Nanobody design against a DUF1987 domain-containing protein

Target, a DUF1987 domain-containing protein from Bacteroidota (possibly one domain of it): MENYSLEASPKTPEIKFDLKQGSLQIKGWSVPENALEFYIPLMDALDKYADIAKPTTKVNIELEYFNTSTSKSIMGVLKKLERIHNGGSEVTVNWHYDKDDEDMLQAMEDYKQVVNIPIQGIVIPDKN

Starting nanobody: QVKLQQSGGGLVQPGGSLRLSCAASESLRGVLARGWYRQAPGNQRELVATIMGRGTIFYADSVKGRFTISRDNAKNTVYLQMNNLEPGDTAVYYCNLVQRIGLHEPRHYWGQGTQVTVSS

The two are predicted to dock like this:
Amino acid sequence: MENYSLEASPKTPEIKFDLKQGSLQIKGWSVPENALEFYIPLMDALDKYADIAKPTTKVNIELEYFNTSTSKSIMGVLKKLERIHNGGSEVTVNWHYDKDDEDMLQAMEDYKQVVNIPIQGIVIPDKN
Amino acid sequence: QVKLQQSGGGLVQPGGSLRLSCAASESLRGVLARGWYRQAPGNQRELVATIMGRGTIFYADSVKGRFTISRDNAKNTVYLQMNNLEPGDTAVYYCNLVQRIGLHEPRHYWGQGTQVTVSS
Repeated sequence: MENYSLEASPKTPEIKFDLKQGSLQIKGWSVPENALEFYIPLMDALDKYADIAKPTTKVNIELEYFNTSTSKSIMGVLKKLERIHNGGSEVTVNWHYDKDDEDMLQAMEDYKQVVNIPIQGIVIPDKN
Repeated sequence: QVKLQQSGGGLVQPGGSLRLSCAASESLRGVLARGWYRQAPGNQRELVATIMGRGTIFYADSVKGRFTISRDNAKNTVYLQMNNLEPGDTAVYYCNLVQRIGLHEPRHYWGQGTQVTVSS
């Protein structure tokens, strides 16, 4: 069973998906030219994980900024996580957002309305 | 109108050092990133270094280990320390500030450019 990981770039996030531990981290900026193409390997990894999902699945979304096309890909990720949750894995999603980032908080609230998995906001405090 | 005021630059021998500074004329809300780009004659502007709002730093491979980006948010200023300079670093250097504007494309601000020349 191979984990999926990808190093961050100025335009794309770091992704660390540990299928053995049932943990997923997406961190950084997401403004790829082709979000569908960028996220397909993660979607494939989630499909494989669904067949062997661990009793708990911890997800950390630490996106600082993302564009509209990424917004659709994130919906796709959350829908696959919902399938995993319905299949018996306890999925939890921690959505990290900067203090005073009303746009990122609103994005979290919007996703909470369309998927049936726990999504919890985690405020990142100001750094000097 | 926000202005980015650059300082530093000039002529230096290979192996030398320079420090670039770039100050914004006022504090901006929603600053997503500050960075440095460069453009040599006949080439496109390329990323040199950037520091994101949460502190993550990226460097171009060609400058890793030689250049250091830093910022002072209280002074609305970003810096580029350039050590062990090479002739290939010769370019006009531009500072960049990226600002969130609602839910859509961010706004980019650019400094006036500063010539850096590394000649043997």

The site is mostly loops, including the target's A8 to P10, aromatic W29 and Y65, and acidic E64, D98 and D101, with helical D103, M104 and A107 alongside. The binder's CDR1 lies against target W29 and Y65, CDR2 stretches from target P10 to D98, and CDR3 meets target Y65, D101 and D103.

Numbering is sequential along each chain, with no antibody scheme, and all edits are to the binder. Structures and binding changes alike are computed predictions, not lab measurements.

1. Think of G102T as a large upgrade to predicted binding. Like the glycine, the threonine only grazes target D103. However, neighbouring binder L103 gains contact with target F66, M104 and A107, while binder R100 loses its hydrogen bond to the target's E64 backbone. Replacing a flexible glycine may steer the leucine onto that hydrophobic patch. The edit is carried forward.

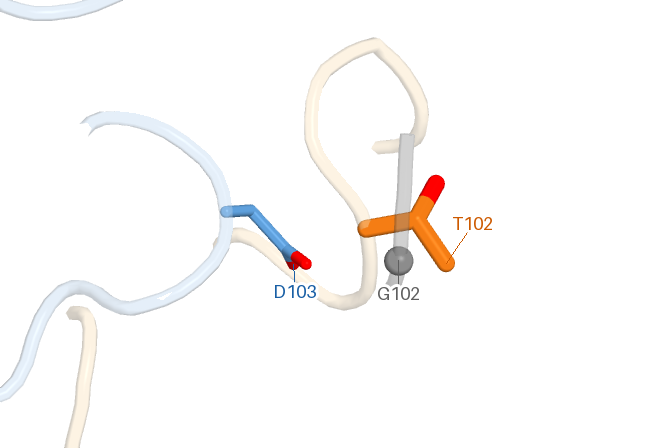
G102T beside target D103, with the old side chain gray, the new one orange and target residues blue. Each close-up shows one of several predicted models, with close polar atoms joined by dashes; a bond that most other predictions lack is treated as absent in the text.

2. Probably, R29K with T102L leaves the modelled binder holding the target less tightly. Binder position 29 loses its hydrogen bond to the target's D100 backbone, while the leucine settles against acidic target E102 and D103. Binder R100 gains salt bridges to target D98 and D100, but some contact with target W29, Y65 and F66 disappears, possibly a poor exchange. Neither edit is kept.

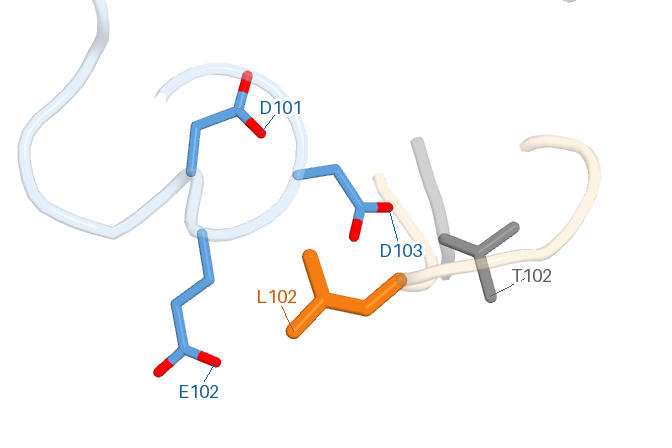
T102L with target D101, E102 and D103.

3. F58W appears strongly detrimental to predicted binding. The phenylalanine lies along target A8, S9 and P10, whereas tryptophan reaches only P10. The larger ring presumably cannot sit as closely against this loop, and binder F58 stays.

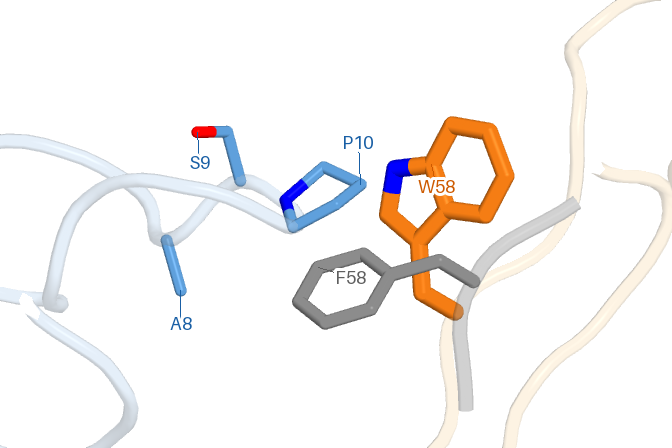
F58W with target A8, S9 and P10.

4. Think of M52K with P106V as an upgrade to computed binding. The lysine preserves methionine's contacts with target P10 and W29 and adds a hydrogen bond to the P10 backbone, a plausible use for a long chain ending in a donor. Valine takes over proline's contact with target Y65, while binder R100 leaves that ring and regains its bond to target E64. The pair is carried forward, though this trial cannot divide the credit.

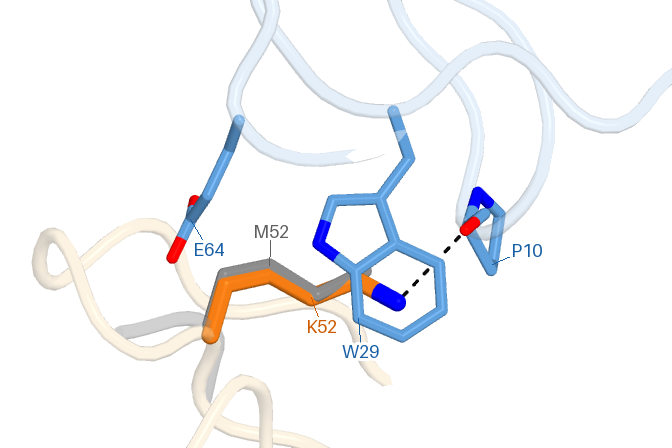
M52K with target P10, W29 and E64.

5. R100W with T102Y is expected to leave the binder attached far less tightly. No reliable bound arrangement emerges, so the new contacts are unknown. Tryptophan cannot replace the arginine's salt bridge to target D101, but either bulky ring could be responsible. Both are dropped.

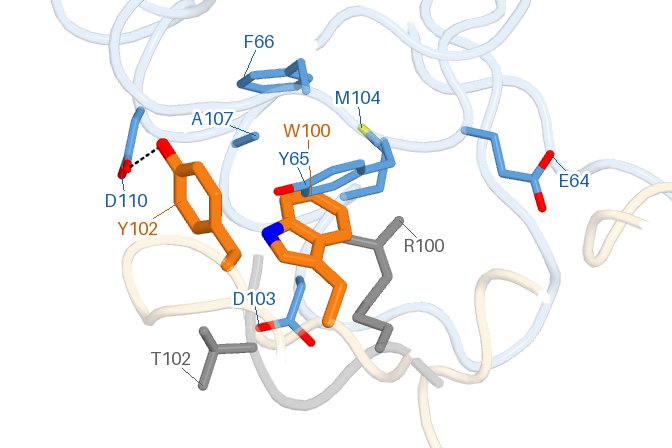
R100W and T102Y with target E64, Y65, F66, D103, M104 and A107.

6. R54G with F58I appears very damaging to predicted binding. Glycine keeps the main-chain bond to target E64 but gives up the arginine's salt bridge to target D98 and hydrogen bonds to the target's E62 and L63 backbone. Isoleucine touches target P10 without reaching A8 or S9. Both losses may contribute, and the best design so far is unchanged.

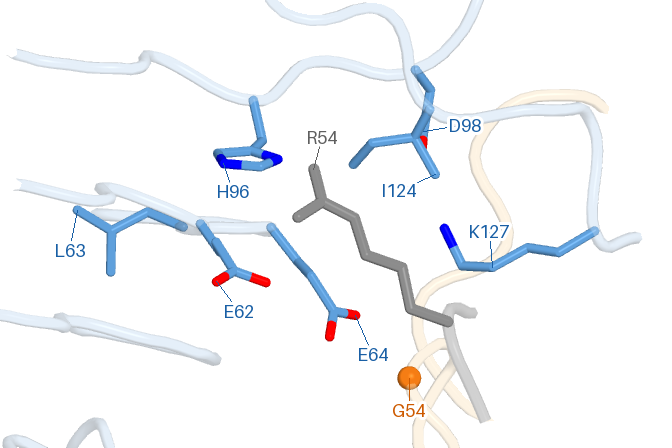
R54G with target E62, L63, E64, D98 and I124.

7. Think of L32F with T102Q as roughly neutral for modelled binding. Phenylalanine retains leucine's contacts with target W29 and Y65 and adds E64, while glutamine only skims the surface. Binder V98 and L103 lose touch with target W29 and F66 respectively, so gains and losses may cancel. The pair is not kept.

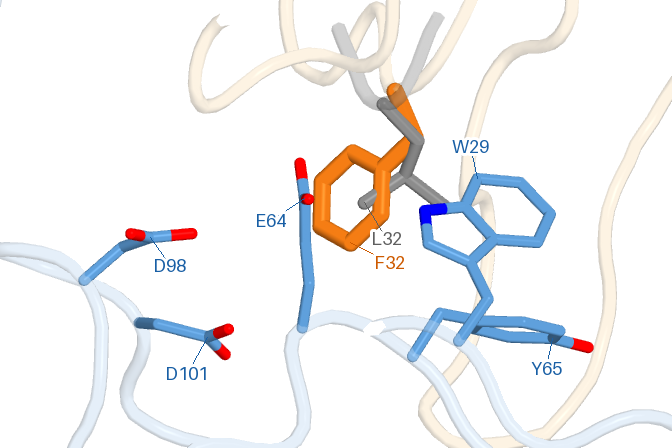
L32F with target W29, E64 and Y65.

8. Probably, A33L with T102Q loosens the binder's predicted hold. Leucine meets target W29 as alanine does, and glutamine remains peripheral. Yet binder L47 and K52 no longer rest against target P10, and binder F58 loses target A8. Since T102Q also belongs to the neutral pair in trial 7, extra bulk at binder position 33 is the likelier cause. Both edits are discarded.

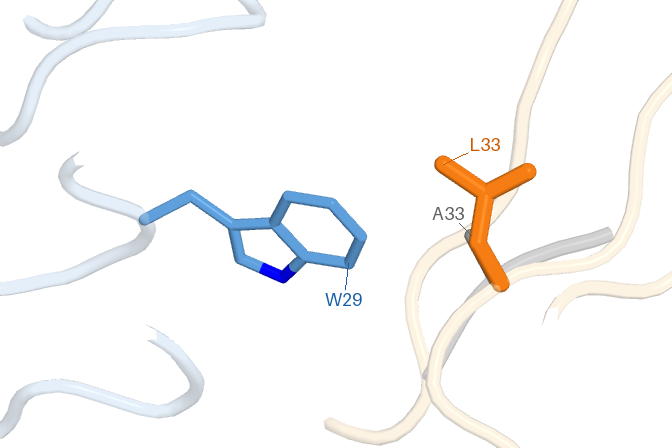
A33L beside target W29.

9. V98N appears detrimental to computed binding. Valine sits against target W29, which asparagine scarcely reaches. A polar amide is probably a poorer partner for that ring than a branched hydrocarbon. Binder R54 also loses its bond to the target's L63 backbone. The valine stays.

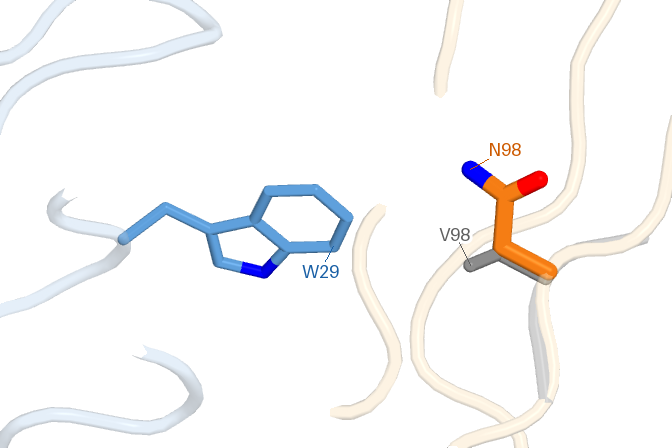
V98N beside target W29.

10. Think of K52L with R54Y as a large downgrade to predicted binding. Leucine keeps target W29 but loses P10 entirely. Tyrosine lies against target E64, I124 and K127, without the arginine's bonds to target E62, L63 and D98. Removing polar anchors at both positions may explain the result, and neither edit is retained.

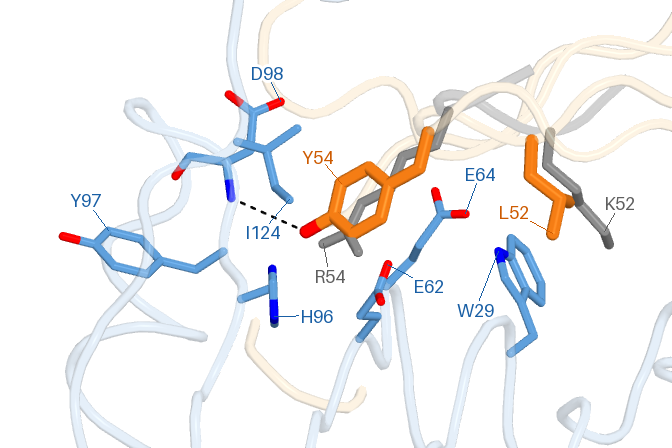
R54Y and K52L with target W29, E62, E64, D98 and I124.

11. K52T with R100K probably leaves the modelled complex less tightly bound. Threonine still touches target W29 and hydrogen bonds to target E64, but no longer reaches target P10. Binder K100 preserves the salt bridge to target D101 while losing arginine's bond to the target's E64 backbone. Either loss could matter, and the pair is set aside.

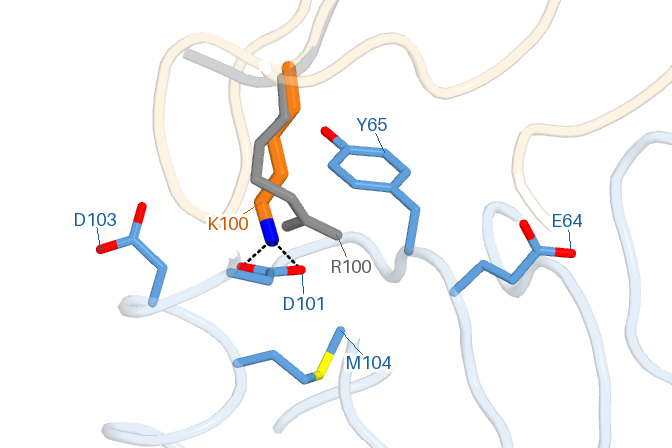
R100K with target E64, Y65, D101, D103 and M104.

12. F58L with L103I appears highly detrimental to predicted binding. Binder L58 loses target A8 and S9, as tryptophan and isoleucine do at this position. Binder I103 holds target F66, D103 and M104 but misses A107. Trial 3 makes position 58 the stronger suspect, without clearing the other edit. Neither is kept.

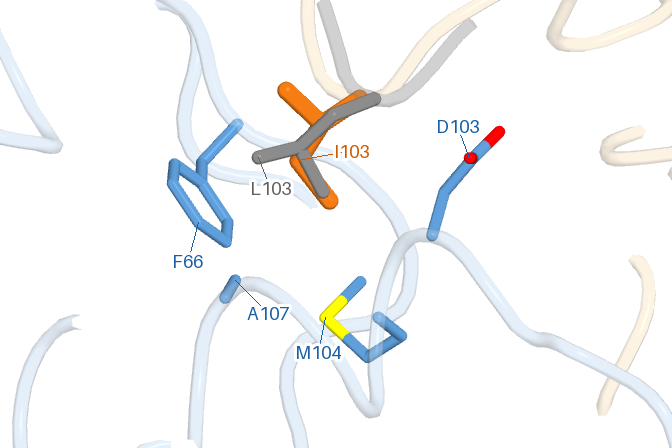
L103I with target F66, D103, M104 and A107.

13. Think of K52T alone as a downgrade to expected binding. Threonine again trades both interactions with target P10 for a hydrogen bond to target E64. This edit could therefore account for trial 11 by itself, and it suggests that lysine's reach matters. Binder K52 stays.

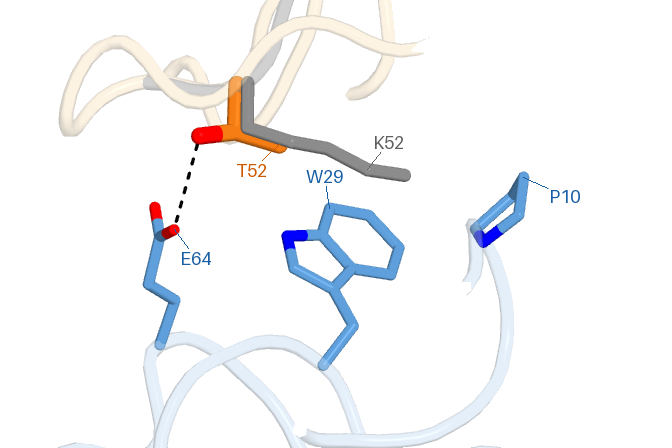
K52T with target P10, W29 and E64.

14. R54M with R100L is predicted to leave the binder holding far less tightly. Its placement is too uncertain to read contacts from. Both edits remove positive charges that pair with target D98 and D101, plausibly a heavy cost on this acidic surface. They are dropped.

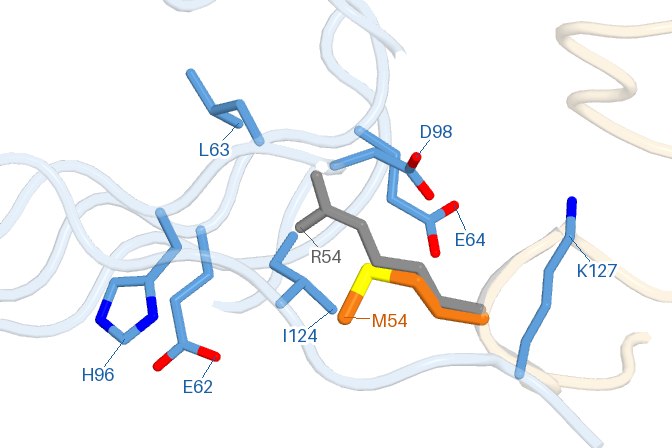
R54M with target E62, L63, E64, D98 and I124.

15. L32F with F58V appears severely harmful to computed binding. Again, no dependable arrangement of the complex emerges. L32F is tolerated in trial 7, so suspicion falls on valine, which is probably too small to span target A8 to P10. The best design so far stands.

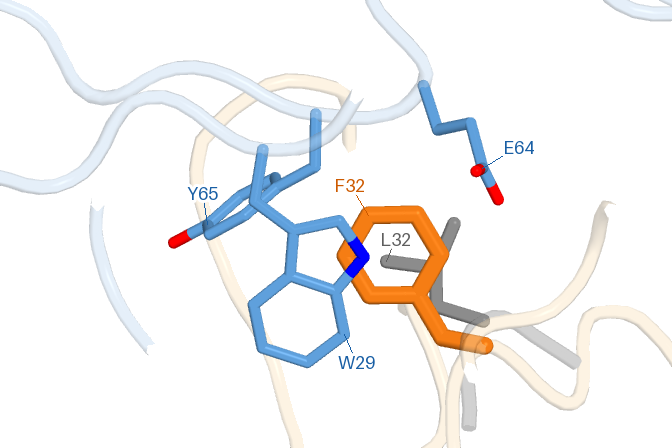
L32F with target W29, E64 and Y65.

16. Think of R54W with T102S as an upgrade to predicted binding. Tryptophan spreads across target E62, L63, E64, H96, Y97, D98 and I124, and a hydrogen bond to D98 replaces the salt bridge. This broad contact may compensate for arginine's lost bonds to the target backbone. Serine, like threonine, only brushes target D103, and binder L103 loses target F66. Both edits are carried forward, with their contributions unresolved.

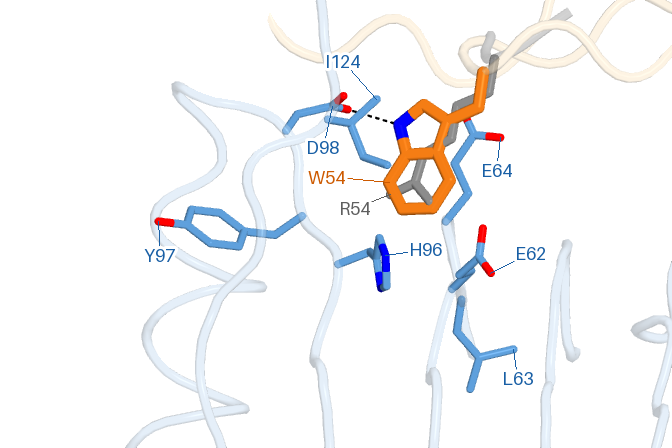
R54W with target E62, L63, E64, H96, Y97, D98 and I124.

17. Probably, W54R with R100K leaves the modelled binder holding about as tightly. Arginine restores its salt bridge to target D98 and its bonds to the target's E62 and L63 backbone, while lysine maintains the bridge to target D101. The tie cautions against crediting tryptophan alone for trial 16. The pair is not adopted.

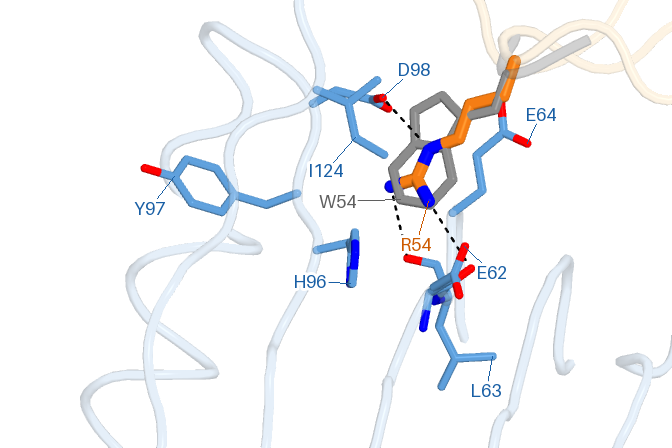
W54R with target E62, L63, E64, H96, Y97, D98 and I124.

The overall best design comes from trial 16 and differs from the start by M52K, R54W, G102S and P106V. Its interface is confidently modelled, and its predicted binding is far better than the starting nanobody's.

Final nanobody: QVKLQQSGGGLVQPGGSLRLSCAASESLRGVLARGWYRQAPGNQRELVATIKGWGTIFYADSVKGRFTISRDNAKNTVYLQMNNLEPGDTAVYYCNLVQRISLHEVRHYWGQGTQVTVSS

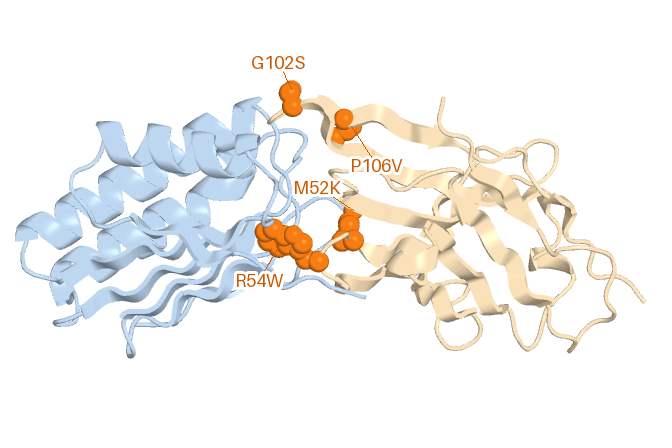
The final complex, with the target pale blue, the binder pale orange and side chains that differ from the start as orange spheres.

In CDR2, the predictions favor a binder that covers the target's A8 to P10 loop with phenylalanine at 58 and hydrogen bonds to it with lysine at 52. Binder position 54 suits tryptophan or arginine, both large and able to bond with target D98. Against target W29, they favor small binder A33 and nonpolar binder V98.

In CDR3, they favor a positive charge at binder position 100 facing target D101, and leucine at 103 against target M104 and A107. Binder position 102 does well with threonine or serine, perhaps by shaping the loop.

The predictions argue against replacing binder F58, shortening binder K52 to threonine or putting asparagine at binder position 98. On the weaker evidence of paired edits, they also discourage added bulk at binder position 33, losing the bond from position 54 to target D98, and removing the charge at binder position 100.